# Nanobody mutations against a DUF6960 family protein

The target is a DUF6960 family protein from Saezia sanguinis.

Target sequence: MSEFSKNAFGTCVWNPAQGLELVHSESQATFPQFSVRIFRWIHADAEWLTLQYGDDVYKVKPQIFKAVPAPKFVLGEKVFVQRKKQAGNIVFMGWHFKHKHLVFLIAFDEKNHLVYILRVN

Starting nanobody, numbered sequentially along the chain: QVQLVESGGGLVQPGGSLRLSCAASGSISSISAFGWYRQAPGEQRESVASMNRGGITSYADSVKGRFTISRDNAKNTVALQMNSLKPEDTAVYYCHALRDTLILDFRYWGQGTQVTVSS

This is the structural model for those sequences.
């Protein structure tokens, strides 16, 4: 089964002051705070959503997950940027809350020194 | 850059204890969380314990109540106290540091230290 068969993507804007219990105890120390990242929902049980962002996996309560449109690219995907005539990798996927669209960063080197911002309306 | 050096691994009998230590050096003031991961042969690397700048800790379910992560800010060390060790805890243990910016994650790994729990 494809990792995208669940097709749920969303944001989780959270910090500990909102309640530590909203993030599973296994994830509380490492879950990004105030994050605009788009997580992929990969599993759910009665209490927790399991989220993925790149190689990282977290568990959160459903009430902090807010769905966004499915992205056209995934983290780590190699893409060719026509304007730069260069291949790069997707290194960030986020949600622009004011303009309500996806934002990607594409890096052309492994140290992420050269990045391209792609906004998808 | 951040360098991480682990110590304290070894061979121990089931039910025994070990204390792993990780010395951190370099540009460590902006590190968001320190932690420990482990990897057994043929398995994926898994998170064991983490502690962020605010002192919030996280543990894998399999180690809760047996392992304790702690930090000594004066010595820039992070420790993992491992009690009631089981054969299932046998793995290479890696110190890990996360610099989490609003946009990008930067991760640093130690060389690893072997822990073997065998009767």
């Amino acid at each position: 089964m494809s990792e995208f068969s669940k097709n749920a993507f969303g944001t989780c804007v959270w910090n500990p002051a909102q309640g530590l219990e909203l993030v599973h105890s296994e994830s509380q120390a490492t879950f990004p705070q105030f994050s605009v990242r788009i997580f992929r929902w990969i599993h759910a049980d009665a209490e927790w959503l399991t989220l993925q962002y790149g190689d990282d996996v977290y568990k959160v309560k459903p009430q902090i997950f807010k769905a966004v449109p499915a992205p056209k690219f995934v983290l780590g995907e190699k893409v060719f940027v026509q304007r730069k005539k260069q291949a790069g990798n997707i290194v960030f996927m986020g949600w622009h809350f004011k303009h309500k669209h996806l934002v990607f960063l594409i890096a052309f080197d492994e140290k992420n020194h050269l990045v391209y911002i792609l906004r998808v309306n | 850059q951040v360098q991480l050096v682990e110590s304290g691994g070894g061979l121990v009998q089931p039910g025994g204890s070990l204390r792993l230590s990780c010395a951190a050096s370099g540009s460590i003031s902006s590190i968001s969380a320190f932690g420990w991961y482990r990897q057994a042969p043929g398995e994926q690397r898994e998170s064991v314990a983490s502690m962020n700048r605010g002192g919030i800790t996280s543990y894998a379910d399999s180690v809760k109540g047996r392992f304790t992560i702690s930090r000594d800010n004066a010595k820039n060390t992070v420790a993992l106290q491992m009690n009631s060790l089981k054969p299932e805890d046998t793995a290479v243990y890696y110190c890990h540091a996360l610099r989490d910016t609003l946009i990008l994650d930067f991760r640093y790994w130690g060389q690893g230290t072997q822990v073997t729990v065998s009767s």

All structures and binding effects here are computed, and would need experiments to confirm them.

## CDR2 and the CDR3 contacts

Is the candidate with S58M and T101S predicted to bind worse than the starting design? Yes, far worse. Binder S58, in CDR2, hydrogen-bonds to the backbone of target S25, Q28 and A29 and rests against E26, while binder T101 has no stable contact. The mutant cannot be placed reliably on the target, plausibly because methionine lacks serine's hydroxyl.

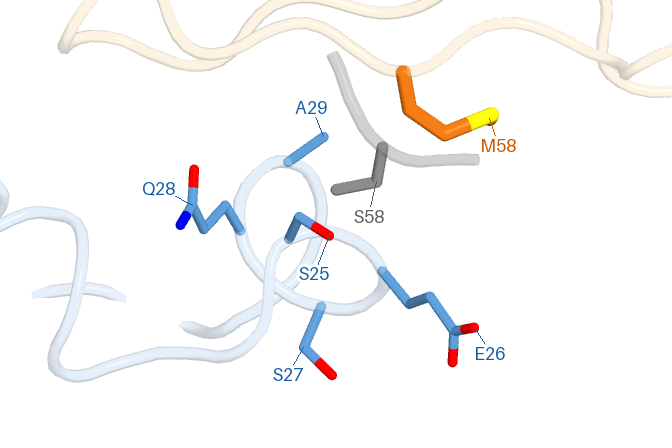
S58M beside target S25 to A29, with the old side chain gray, the new one orange and target residues blue. In every panel, a dashed line is a polar contact in that particular model; the discussion ignores those that don't recur across predictions.

Does S50Y with R107I improve predicted binding, or is it a liability? It is a large liability, and no dependable complex emerges. Binder S50 only grazes target A29 and T30, but binder R107, in CDR3, forms a salt bridge with target D56. Isoleucine cannot pair with that acid, which may contribute.

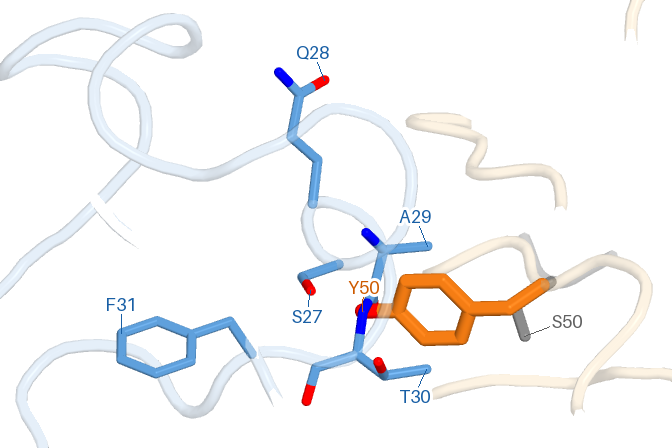
S50Y, overlaid on the earlier pose, near target S27 to F31.

Do S50E and Y59F help or hurt? They hurt predicted binding badly, leaving the binding mode uncertain. Like S50, binder Y59 makes only light contact, in its case with target S25 and E26. Such faint contacts do not explain the loss.

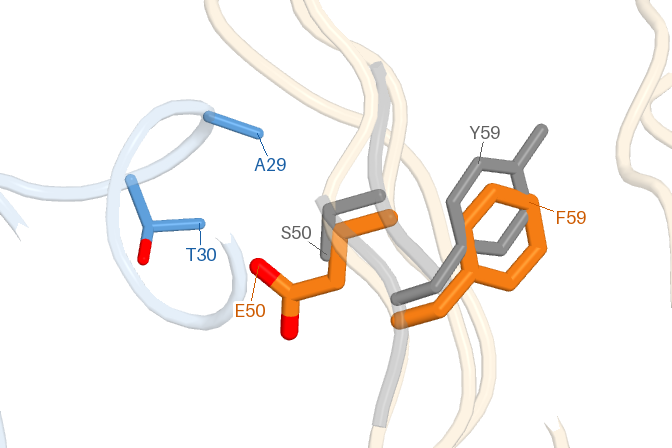
S50E and Y59F with target A29 and T30.

Consider I56F with I103V. Does the pair raise, lower or preserve predicted binding? It lowers it sharply. Binder I56 nestles against target P16, L20 and Q28, and binder I103 against target F92. Both replacements are still hydrophobic, so shape may matter, but there is no trustworthy structure to check.

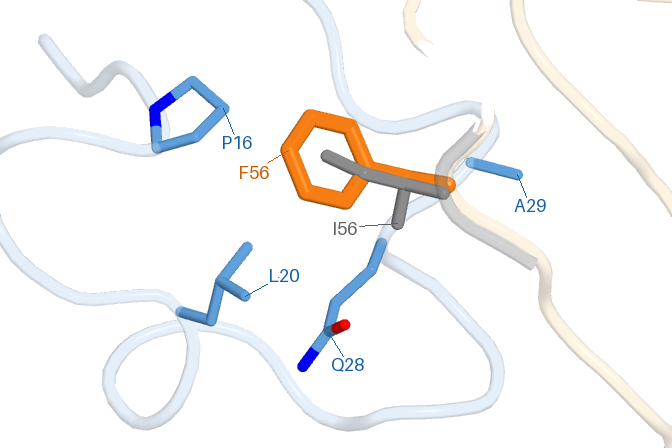
I56F with target P16, L20, Q28 and A29.

Is the candidate with S58G and R107W expected to bind worse? Yes, much worse, with no clear placement on the target. Glycine has no side chain to hydrogen-bond with the target backbone, and tryptophan has no charge to offer target D56. Either loss could be responsible.

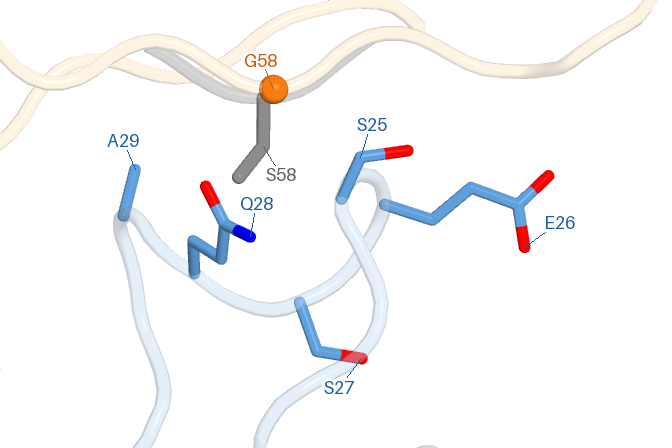
S58G, overlaid on the earlier pose, beside target S25 to A29.

Are I56T and Y59W an improvement or a liability? They are a severe predicted liability, and the modelled complex is unreliable. Threonine is smaller and more polar than isoleucine, so it probably suits target P16 and L20 less well, though the bulky tryptophan may also contribute.

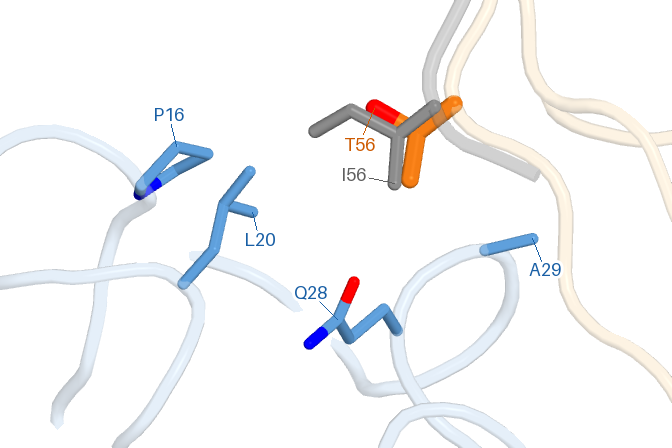
I56T with target P16, L20, Q28 and A29.

Does I56L with D105E help or hurt? It hurts predicted binding. Binder L56 still meets target L20 and Q28 but loses P16, and the backbone of binder D61 loses its hydrogen bond to target E26. Binder E105, like the aspartate before it, leaves a negative charge near target D56. Isoleucine's branching may fit this patch better than leucine's.

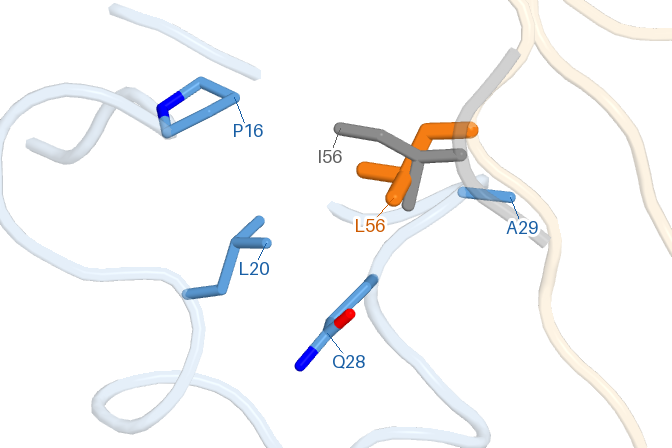
I56L with target P16, L20, Q28 and A29.

## The CDR3 tip and the surface around target A29

Consider L102F with I103Y. Is predicted binding raised, lowered or preserved? It is raised. Binder L102 only brushes target F34, R37 and F92, whereas F102 settles against target V36. Binder Y103 keeps isoleucine's contact with target F92 and also reaches target L105. The larger rings appear to cover more hydrophobic surface, though neither is tested alone. Both mutations carry forward in the best design so far.

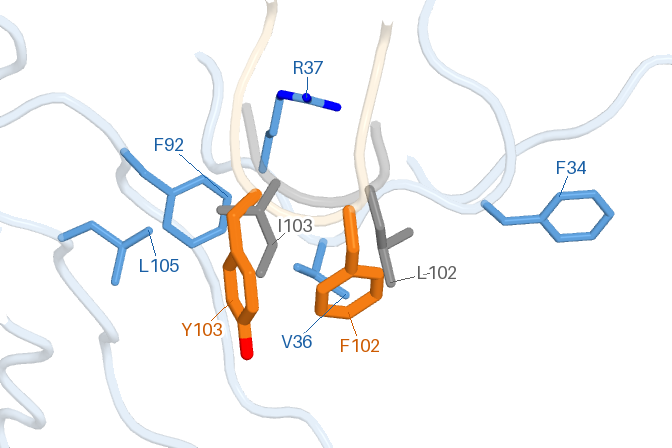
L102F and I103Y among target F34, V36, R37, F92 and L105.

Is a candidate adding S50L and N52M predicted to bind worse than the best design so far? Yes, far worse, and it finds no convincing position on the target. Binder N52 lies against target A29, which binder S50 also skims. Both mutations replace polar side chains with longer, greasy ones, but the old contacts do not reveal which is to blame.

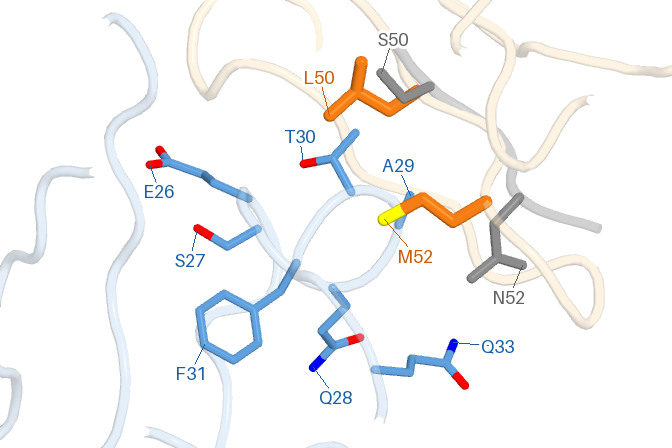
S50L and N52M, overlaid on the earlier pose, near target Q28, A29 and T30.

Does S50I with D105Y improve binding, or is it a liability? Neither, as the prediction is about level. Binder I50 sits more snugly than serine against target A29 and T30, and binder N52 gains a hydrogen bond to the target's A29 backbone. Meanwhile binder D105, which forms a salt bridge with target R37 in the best design so far, becomes a tyrosine that simply leans on that arginine. Gains and losses may cancel, and neither mutation is kept.

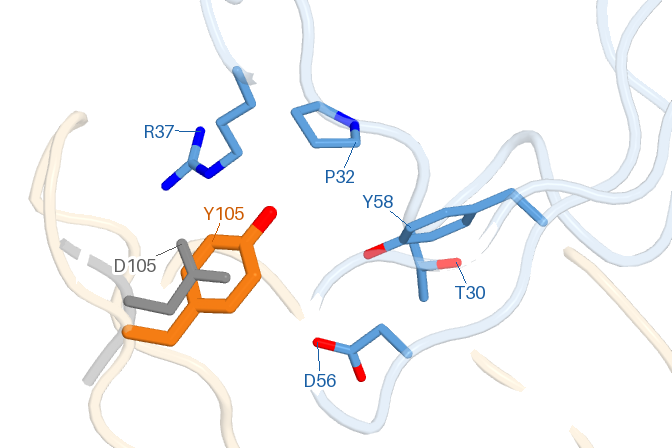
D105Y with target T30, P32, R37, D56 and Y58.

Do L104I and R107N help or hurt? They hurt computed binding. Binder I104 retains leucine's contacts with target V91 and N112 and adds target L105, but binder N107 has no lasting partner. Losing the salt bridge to target D56 seems to outweigh the extra packing, which fits the other candidates that replace R107.

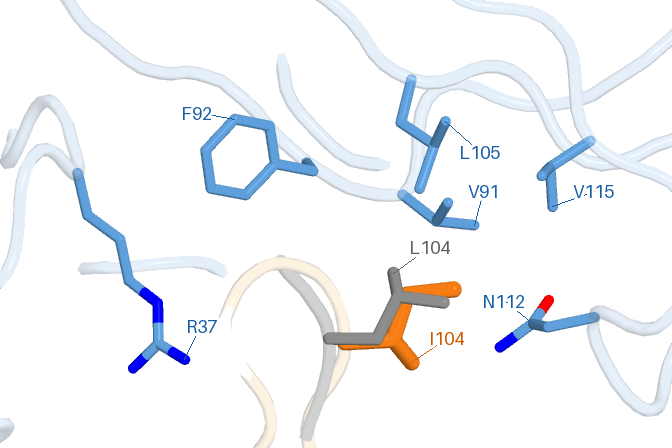
L104I among target V91, F92, L105 and N112.

Consider L104W with F106D. Does this raise, lower or preserve expected binding? It lowers it greatly, and no reliable bound structure results. Tryptophan may be too large for binder L104's place against target V91 and N112. Binder F106 has only a glancing contact with target K111, though an acid there could also disturb the loop.

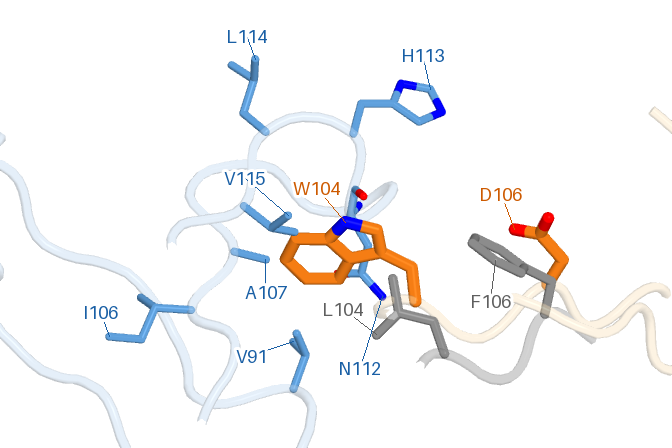
L104W and F106D, overlaid on the earlier pose, near target V91, N112 and V115.

## The target stretch from S25 to R37

Is the candidate with N52L and T57W predicted to bind worse? Yes, by a wide margin, and its placement is uncertain. Leucine is close to asparagine in size but removes a polar amide beside target A29. Binder T57 scarcely meets target S25 and A29, and tryptophan needs much more room. Either change could matter.

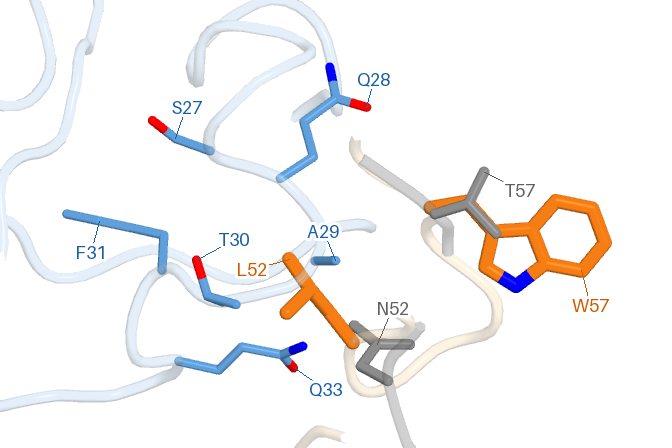
N52L and T57W, overlaid on the earlier pose, near target S27 to F31.

Do N52I and S58K improve predicted binding, or are they a liability? They are a major liability, yielding no credible complex. Isoleucine again removes the amide beside target A29, and lysine is probably too long to reproduce serine's close hydrogen bonds to the target backbone.

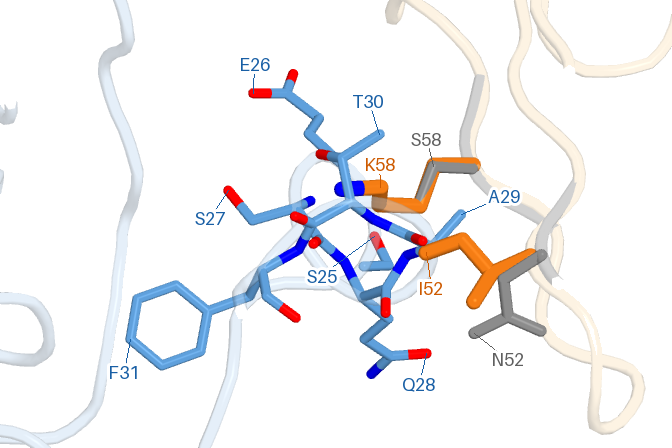
N52I and S58K, overlaid on the earlier pose, beside target S25 to F31.

Does D100Q with F106Y help or hurt? It helps predicted binding greatly. Binder D100's salt bridge with target R37 gives way to a hydrogen bond from Q100 to the backbone of target T30, and binder L98 now also presses against T30. Binder Y106 has no steady contact, where phenylalanine grazed target K111. Target R37 still pairs with binder D105, which may make the acid at 100 dispensable. The contacts point toward glutamine, but the mutations are not tested separately. Both join the best design so far.

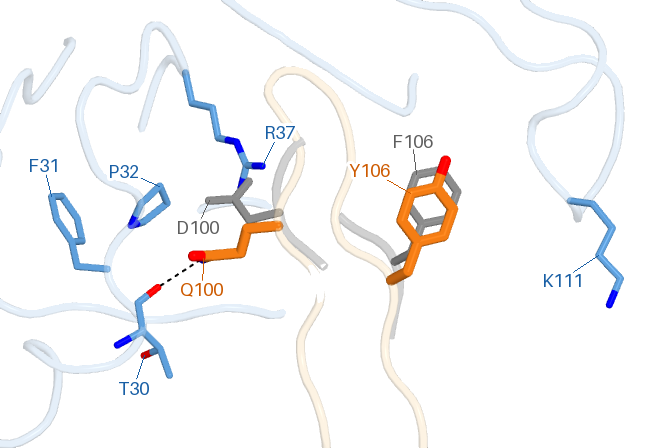
D100Q and F106Y with target T30, F31, P32, R37 and K111.

Consider S58I with Y59S. Does the pair raise, lower or preserve predicted binding? It lowers it steeply. Binder I58 touches target E26 and A29 but makes none of serine's hydrogen bonds, and binder S59 loses tyrosine's light contacts. Binder I56 also parts from target P16, and binder D61 loses both its backbone hydrogen bond to target E26 and its like-charge proximity to it. This suggests that packing cannot replace the hydroxyl at 58.

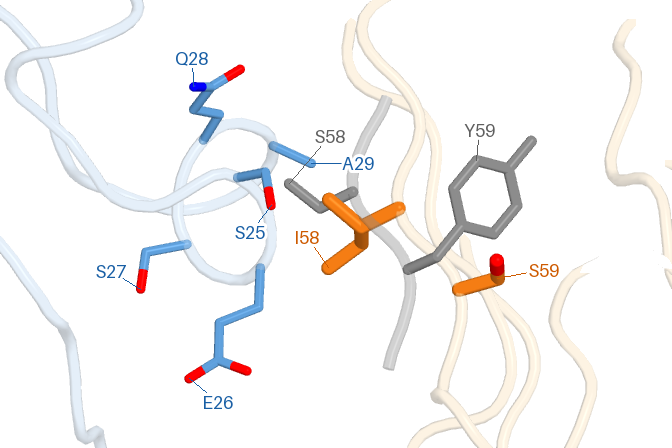
S58I and Y59S beside target S25 to A29.

## The whole interface

The best design overall carries D100Q, L102F, I103Y and F106Y. It is predicted to bind far better than the starting design, and its interface is modelled with confidence.

Final sequence: QVQLVESGGGLVQPGGSLRLSCAASGSISSISAFGWYRQAPGEQRESVASMNRGGITSYADSVKGRFTISRDNAKNTVALQMNSLKPEDTAVYYCHALRQTFYLDYRYWGQGTQVTVSS

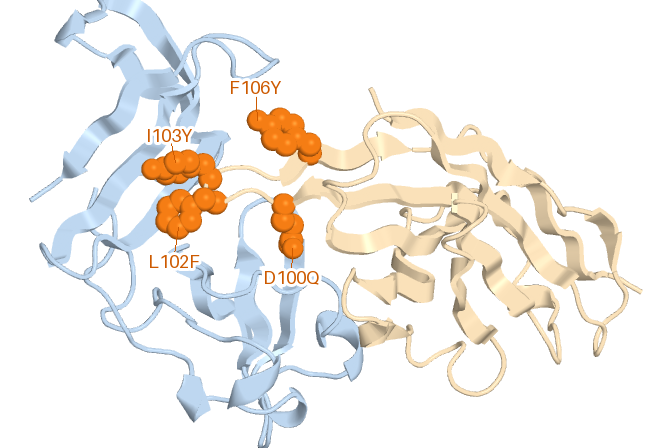
The final complex, with the target pale blue, the binder pale orange and the side chains that differ from the start as orange spheres.

Every candidate pairs two mutations, so preferences at single positions are inferences. In CDR2, the predictions favor a small hydroxyl side chain, S58, against the backbone of target S25, Q28 and A29. They also favor branched, hydrophobic I56 against target P16 and L20, and polar N52 beside target A29. Binder framework residues D61 and K64 add hydrogen bonds to target E26 and S25, though neither is varied.

In CDR3, the predictions favor aromatic F102 and Y103 against target V36, F92 and L105, and aliphatic L104 against target V91 and N112. They prefer a neutral amide, Q100, at the backbone of target T30, accompanied by binder Y106. Positively charged binder R107 pairs with target D56, while binder D105 pairs with target R37 but can give way to tyrosine when S50I accompanies it.

The changes to avoid, by these predictions, are removing the binder's hydroxyl at 58 or charge at 107, reshaping I56, and making position 52 hydrophobic.